# Substitutions in a minibinder against a Haemophilus tetratricopeptide repeat protein

The starting design was an 87-residue helical minibinder, set against a mostly helical surface of a tetratricopeptide repeat protein from Haemophilus.

Target sequence, possibly a single domain of the protein: SFQSTAWADTLEQQFQQGLTAYEQSDYQTAFKLWLPVAEQGYAEAKFNLSVMYAKGQGVKQDDVEAVKWYRKAAEQGVANAQVILGFSYLLGKGVQVNKSLAKEWFGKACD

Starting design: MRKKLKKFIKKLRKEAKKKGIYSLEELLEEAEKRAEKEGIDDEELFYTLEGFVGAIAANLPPEEKKKFLKESKKELKKLSKEIKKKK

The two are predicted to dock like this:
């Protein structure tokens, strides 16, 4: 794993550029900036993409795609994503209802 | 039982708002709404609340996190016993 290399510092810089655009409500720019950052493994960008898909910010609203990105962030230990993923399984938003998985993800967030 | 769980949701939502954790505030609002309308049972709502406690804690400085977890887990344990008594 190369999580603590100069590449991680570069990813954070790129992430911050996306955040600046997002805070100005320039969602199309934020999405363009965050997608490659998330694909390179940056957990917070994965979470932010998931929120953008869930709300239709800069992309067409899509619960299935939102869950895909929530899961990726949740697997990296992002507690907010773990809670949202649990909620998605509990209510069947973007995934088939699975109350056992919902309980598991809520428990991981509480760890 | 359901009234106590809803009271705990409102407490967690206030904590998230007070600490500026607005993404969790939005999710807690959704949980509160769904608890009223969607027929989520008490056990399901309970483990949702476990998740929210963990997520709020993850956003707090260490000393606030420790205090929040101690108080919140004590309340969760109390609620868990009450849910098990109904079964």
């Amino acid at each position: 794993s190369f999580q603590s290399t100069a590449w991680a510092d570069t990813l954070e810089q790129q992430f911050q550029q996306g955040l600046t655009a997002y805070e100005q409500s320039d969602y199309q720019t934020a999405f363009k900036l965050w997608l490659p950052v998330a694909e390179q493994g940056y957990a917070e960008a994965k979470f932010n993409l998931s929120v953008m898909y869930a709300k239709g910010q800069g992309v067409k609203q899509d619960d299935v795609e939102a869950v895909k990105w929530y899961r990726k962030a949740a697997e990296q230990g992002v507690a907010n994503a773990q809670v949202i993923l649990g909620f998605s399984y509990l209510l069947g938003k973007g995934v088939q209802v699975n109350k056992s998985l919902a309980k598991e993800w809520f428990g991981k967030a509480c760890d | 039982m359901r009234k106590k769980l809803k009271k705990f949701i409102k407490k967690l939502r206030k904590e998230a708002k007070k600490k500026g954790i607005y993404s969790l505030e939005e999710l807690l609002e959704e949980a509160e709404k769904r608890a009223e309308k969607e027929g989520i049972d008490d056990e399901e709502l309970f483990y949702t609340l476990e998740g929210f406690v963990g997520a709020i804690a993850a956003n707090l400085p260490p000393e606030e996190k420790k205090k929040f977890l101690k108080e919140s887990k004590k309340e969760l344990k109390k609620l868990s016993k009450e849910i098990k008594k109904k079964k």

The binder presented its second and third helices to the target. On helix 2, Leu27 rested on target Ile84, Glu30 and Ala31 on target Phe87, and Arg34 on target Leu91, which also met the binder's loop residue Ile40. On helix 3, Glu44 formed a salt bridge with target Lys99, Tyr47 and Thr48 lay against target Phe106, and Glu50 reached target Cys110. Further along, Phe52 met target Val83, Ala55 met target Ala79, and Asn59 hydrogen-bonded to target Asn80.

All structures and outcomes here were computed, so experiments might show something different. Each mutant was made from and compared with the template, meaning the best design so far, initially the starting design.

## G54S

Binder Gly54, on helix 3, only grazed target Ala79, Ala109 and Cys110. The interaction made by the G54S mutant was predicted to lose strength against the template.

Ser54 hydrogen-bonded to the backbone of target Ala109 and leaned on target Cys110, while binder Glu50 lost its contact with that cysteine. The new bond apparently did not repay the cost of fitting a side chain into a close approach. Gly54 was kept.

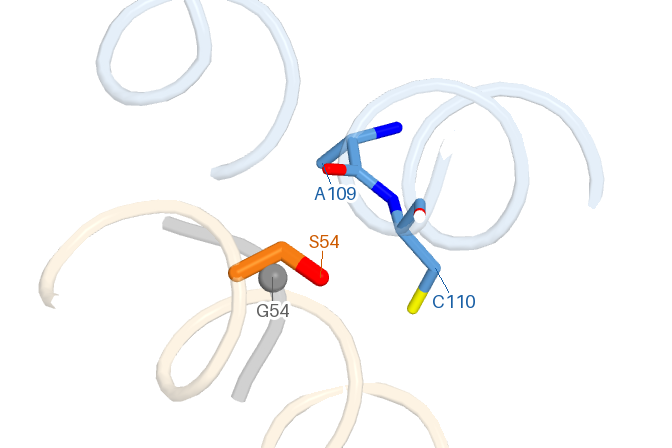
G54S beside target Ala109 and Cys110, with the old residue in gray, the new side chain in orange and target residues in blue. These views use one predicted model apiece and draw its polar contacts as dashes; the discussion ignores those that don't recur across predictions.

## R34W

Binder Arg34, on helix 2, lay against target Leu91, with its positive charge near that of target Lys93. For the R34W mutant, binding was expected to be on par with the template's.

Trp34 spread across target Phe87, Leu90 and Leu91, and the like-charge pairing disappeared. Both changes looked favorable, so the contacts did not explain the lack of a gain. The substitution was not carried forward.

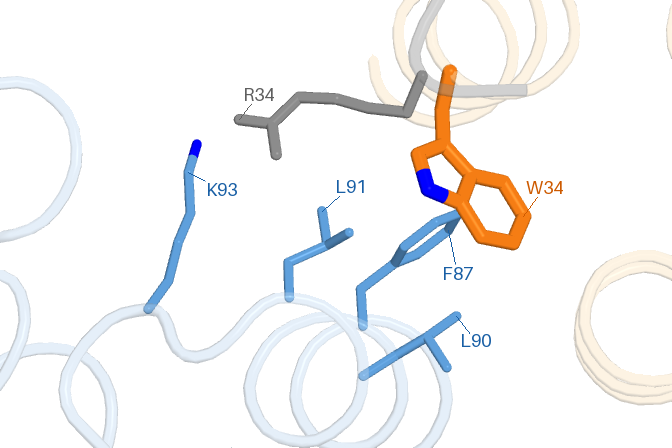
R34W with target Phe87, Leu90, Leu91 and Lys93.

## E30K

This substitution reversed the charge of binder Glu30, which rested on target Phe87 from helix 2. The modelled interface after E30K was plausibly as stable as before.

Lys30 found no lasting partner on the target, and binder Glu50 came away from target Cys110. Neither lost contact seemed to have contributed much. The template stayed as it was.

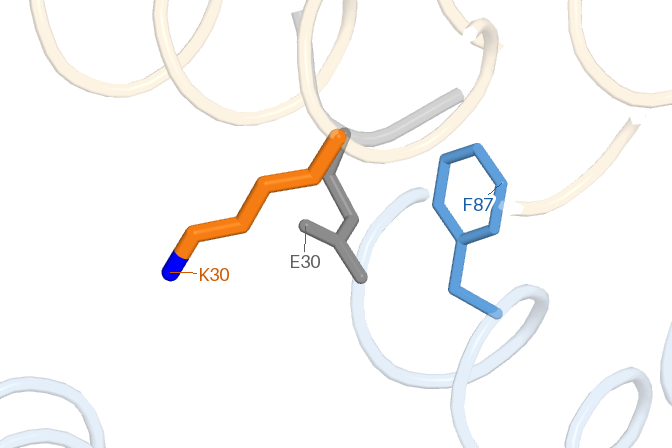
E30K near target Phe87.

## Y47A + G54R

On binder helix 3, Tyr47 lay across target Lys103 and Phe106, while Gly54 skimmed target Ala79, Ala109 and Cys110. When Y47A + G54R was introduced, the predicted verdict for binding was severe impairment.

The binder could not be placed reliably, so there were no new contacts to read. Removing an aromatic ring could have cost packing, and arginine could have crowded a site where even serine was unfavorable. Their effects could not be separated, and both were dropped.

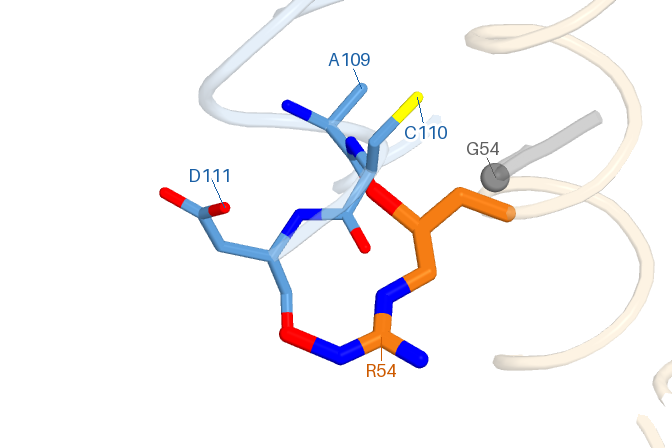
G54R with target Ala109, Cys110 and Asp111.

## G51A

Binder Gly51, on helix 3, made only glancing contact with target Val83, Phe106 and Ala109. The computed interaction of the G51A mutant lost strength against the template.

Ala51 pressed on target Phe106, but binder Tyr47 lost that ring and binder Glu50 lost target Cys110. The added methyl group probably acted as a wedge, gaining a contact at its neighbors' expense. Gly51 remained.

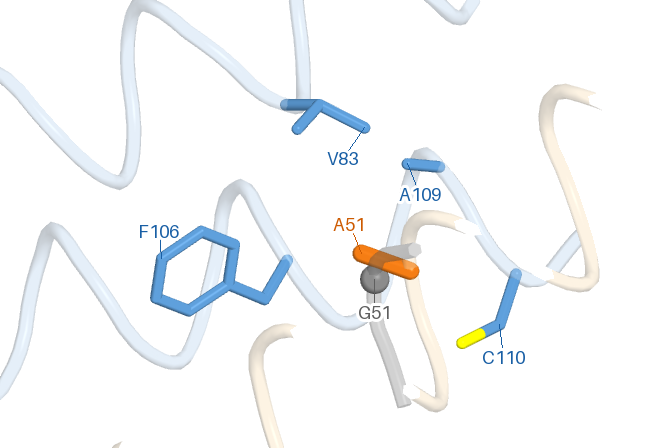
G51A among target Val83, Phe106, Ala109 and Cys110.

## Y47Q + A55F

Binder Tyr47 covered target Lys103 and Phe106, and Ala55, two turns along helix 3, sat against target Ala79. For the Y47Q + A55F mutant, binding was expected to be far weaker than the template's.

No dependable bound arrangement emerged. Glutamine lacked the flat aromatic face of tyrosine, and phenylalanine may have been too large for the alanine's place. Either or both could have been responsible, and neither was retained.

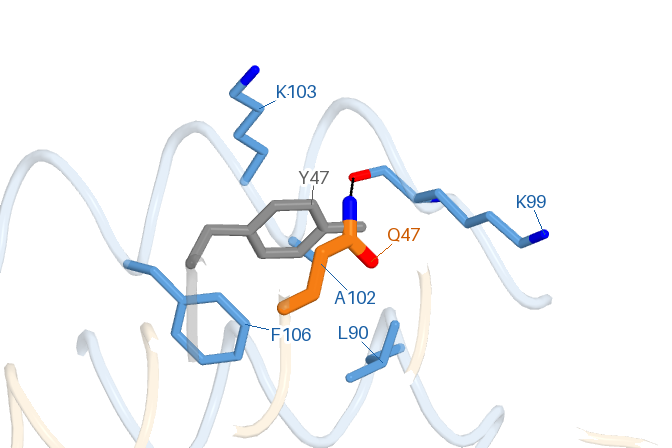
Y47Q with target Leu90, Lys99, Ala102, Lys103 and Phe106.

## G51Y

Tyrosine replaced binder Gly51, which lightly brushed target Val83, Phe106 and Ala109. The predicted interface after G51Y was plausibly much less stable.

The binder's position became too uncertain to assign contacts. Together with G51A, this suggested a size limit: a methyl group hurt, and a ring hurt much more. Although glycine generally destabilizes helices, here it probably let helix 3 lie close to the target, and it was kept.

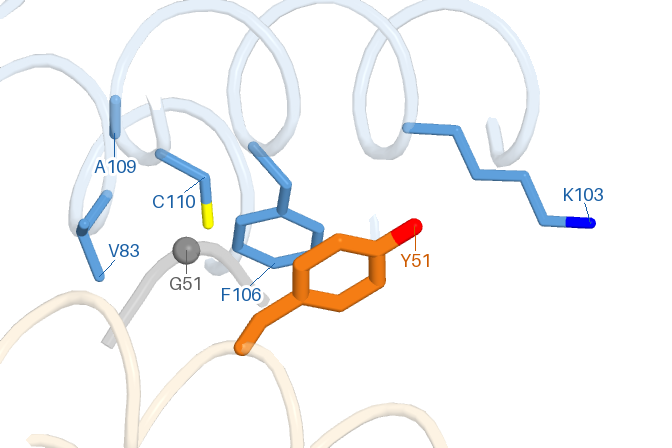
G51Y with target Val83, Lys103, Phe106, Ala109 and Cys110.

## E44Y

Binder Glu44, early in helix 3, lay against target Leu90 and Lys99 and formed a salt bridge with the lysine. With E44Y introduced, the computed verdict for binding was essentially no change.

Tyr44 touched the same residues without the salt bridge. Its ring may have compensated by covering the leucine and the lysine's hydrocarbon stem, or the charge pair may have been worth little. The template kept Glu44.

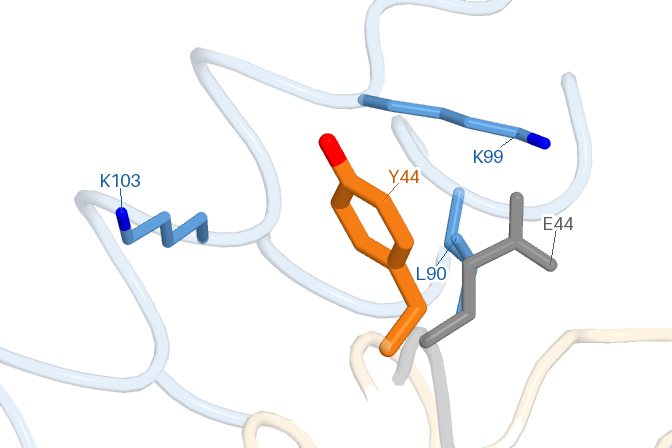
E44Y beside target Leu90, Lys99 and Lys103.

## E50D + N59Y

On binder helix 3, Glu50 touched target Cys110 and Asn59 hydrogen-bonded to target Asn80. The interaction made by the E50D + N59Y mutant was predicted to weaken relative to the template.

Asp50 still reached target Cys110, and Tyr59 both hydrogen-bonded to target Asn80 and rested against it. These contacts did not account for the decline. Aspartate's poorer helix propensity or tyrosine's bulk might have contributed, but neither was tested alone. The pair was set aside.

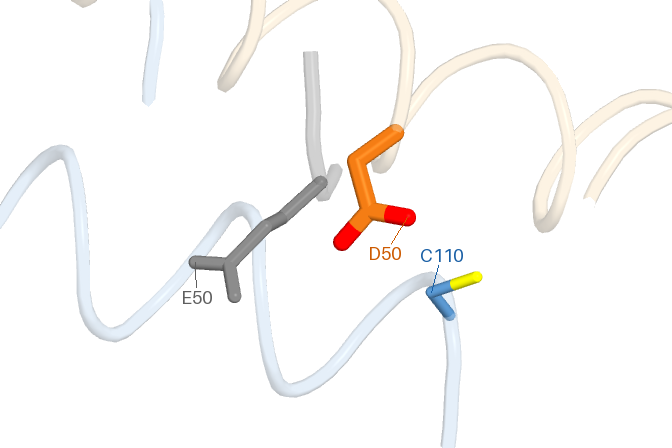
E50D next to target Cys110.

## A55D

Aspartate replaced binder Ala55, whose methyl group met target Ala79. For the A55D mutant, expected binding was much weaker than the template's.

The complex could not be modelled with confidence. A likely reason was that a larger, charged group had entered a snug, largely nonpolar spot, where it would shed water without gaining a countercharge. Ala55 stayed.

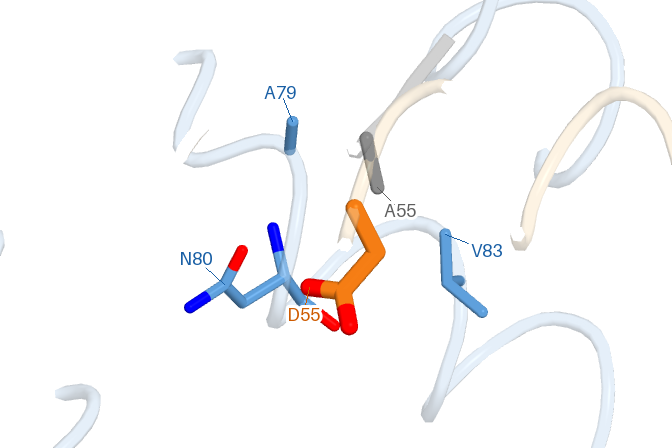
A55D with target Ala79, Asn80 and Val83.

## E44R

This substitution reversed the charge of binder Glu44, the neighbor of target Leu90 and salt-bridge partner of target Lys99. After E44R, the computed interface was plausibly far less stable.

No trustworthy placement of the binder was found. Because tyrosine had been tolerated here, losing the salt bridge seemed an insufficient explanation. Repulsion between arginine and target Lys99 was the likelier cause. The template was unchanged.

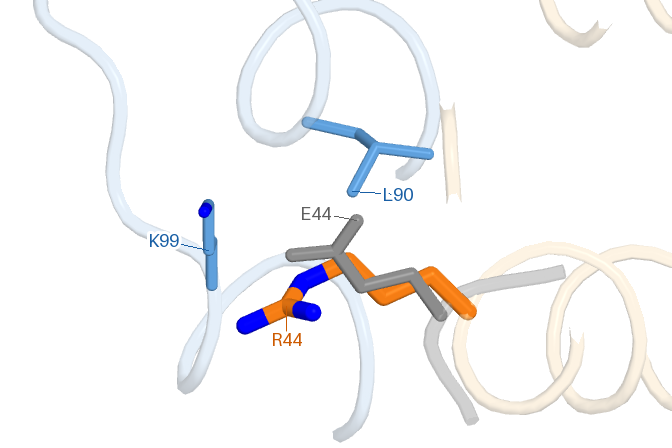
E44R beside target Leu90 and Lys99.

## E26K + E44F

Binder Glu26, on helix 2, had no persistent contact with the target, whereas binder Glu44 engaged target Leu90 and Lys99. When E26K + E44F was introduced, the predicted verdict for binding was impairment.

Lys26 also stayed unengaged. Phe44 preserved the packing but not the salt bridge, and binder Ala55 gained contact with target Asn80. Given the neutral E44Y result, the cost might have come from the missing hydroxyl at position 44 or the charge reversal at position 26. Neither substitution was adopted.

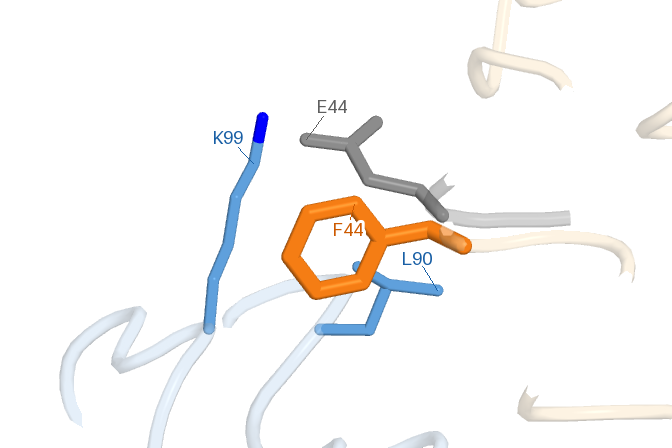
E44F beside target Leu90 and Lys99.

## F52L

Binder Phe52, on helix 3, leaned on target Val83. The interaction made by the F52L mutant was predicted to gain strength over the template.

Leu52 held on to target Val83, and binder Leu27 now reached it too. Binder Ala31 eased away from target Phe87, and binder Glu50 from target Cys110. The smaller hydrophobic side chain may have let both helices settle around the valine. This mutant became the template.

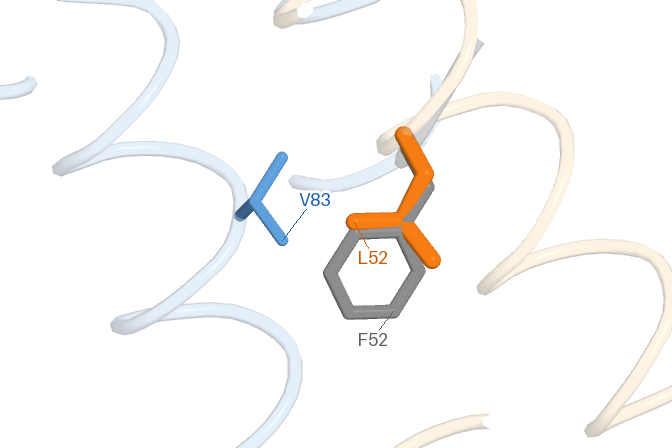
F52L against target Val83.

## L27N

In the F52L template, binder Leu27 on helix 2 contacted target Val83 and Ile84. For the L27N mutant, binding was expected to match the template's.

Asn27 lay against target Phe87 instead. Binder Leu24 left target Asn80 and took over target Val83 and Ile84, while binder Leu52 lost the valine. Binder Glu30 traded target Phe87 for a salt bridge with target Lys93. This repacking seemed to offset the missing leucine. The template continued with F52L alone.

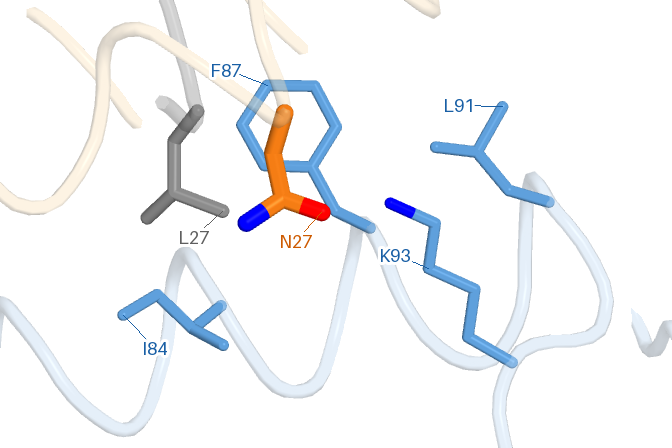
L27N with target Ile84, Phe87, Leu91 and Lys93, the old binder superimposed on the new pose.

## L27F + A31G

On binder helix 2, Leu27 met target Val83 and Ile84, and Ala31 just reached target Phe87. The modelled interface after L27F + A31G was plausibly less stable.

Phe27 retained only target Ile84, and Gly31 skimmed target Phe87 and Leu91. Binder Glu38 and Val53 gained target Leu91 and Cys110, respectively, but binder Glu30, Glu44 and Leu52 lost target Phe87, Leu90 and Val83. Binder Arg34 also approached the like charge of target Lys93. The ring may have disturbed the fit, or glycine may have loosened the helix. Both were discarded.

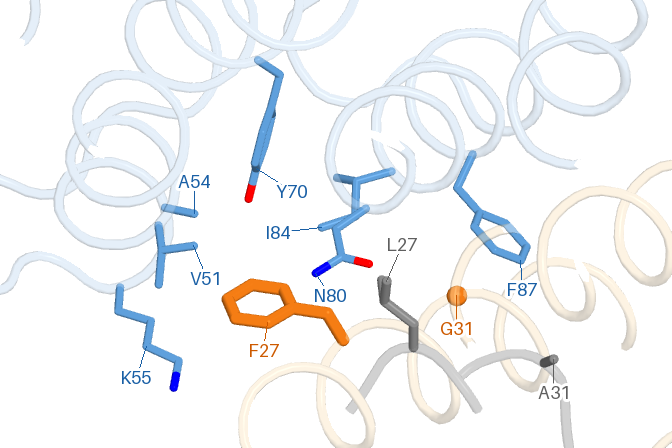
L27F + A31G with target residues including Val51, Lys55, Asn80, Ile84 and Phe87.

## L27N + Y47W

Binder Leu27 rested on target Val83 and Ile84. Binder Tyr47 lay against target Lys103 and Phe106 and, in this template, hydrogen-bonded to that lysine. With L27N + Y47W introduced, the predicted verdict for binding was improvement.

The binder shifted on the target. Trp47 gave up the hydrogen bond but spanned target Lys99, Lys103 and Phe106, while Asn27 only grazed target Val51, Lys55 and Ile84. Binder Ala31 regained target Phe87 as binder Glu30 left it, and binder Leu52 lost target Val83.

Since L27N alone had been neutral, the gain pointed to tryptophan, whose broad ring probably suited the lysine stems and the phenylalanine. Whether it needed Asn27 was not tested. Both substitutions were carried forward.

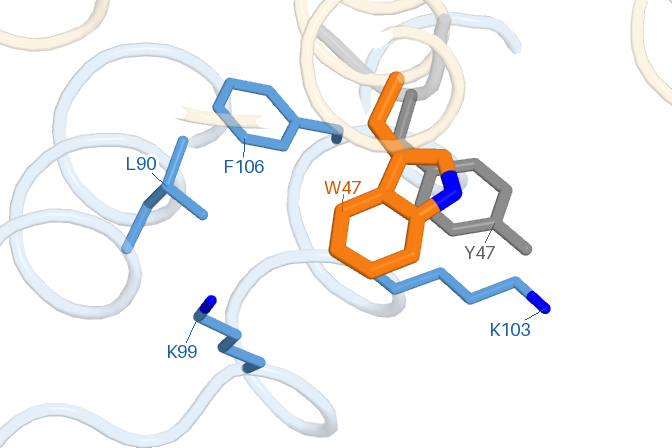
Y47W with target Leu90, Lys99, Lys103 and Phe106.

## The resulting design

The best design overall carried L27N + Y47W + F52L. It was predicted to bind far better than the starting design, with a confidently modelled interface.

Final sequence: MRKKLKKFIKKLRKEAKKKGIYSLEENLEEAEKRAEKEGIDDEELFWTLEGLVGAIAANLPPEEKKKFLKESKKELKKLSKEIKKKK

On binder helix 2, Glu26 now formed a salt bridge with target Lys55, Leu28 met target Val83, and Ala31 and Glu32 met target Phe87. Binder Arg34 remained on target Leu91, near target Lys93, and binder Ile40 touched target Leu90. On helix 3, Glu44 kept its original partners beside Trp47, Thr48 bridged target Phe87 and Phe106, Val53 reached target Cys110, and Ala55 met target Asn80.

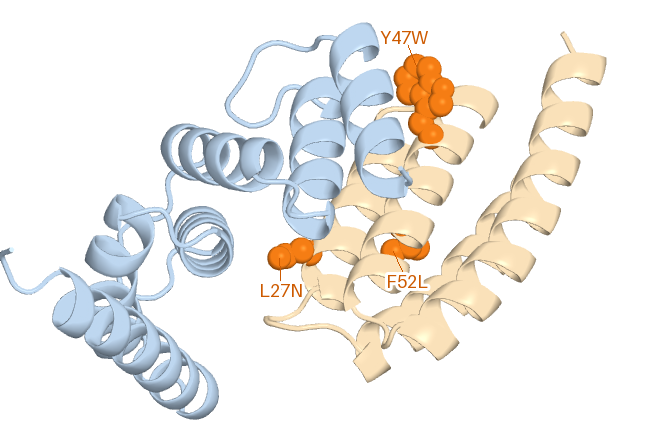
The whole final complex, with the target in pale blue, the binder in pale orange and side chains that differ from the start as orange spheres.

## What this target wants from a binder

The predictions favored two helices fitted closely over the nonpolar surface around target Val83, Phe87, Leu90, Leu91 and Phe106, with the clearest preferences on binder helix 3. They favored a broad aromatic at position 47, leucine over phenylalanine at 52, glycine at 51 and 54, and a small, uncharged alanine at 55. Position 44, facing target Lys99, accepted glutamate or tyrosine. Helix 2 was more forgiving, tolerating the single substitutions tried at 27, 30 and 34.

The predictions argued against added bulk at the binder's interface glycines, aspartate at 55 and a positive charge at 44. An extra hydrogen bond or packing contact did not by itself improve predicted binding, which seemed to depend more on how well the helices as a whole could settle onto the target.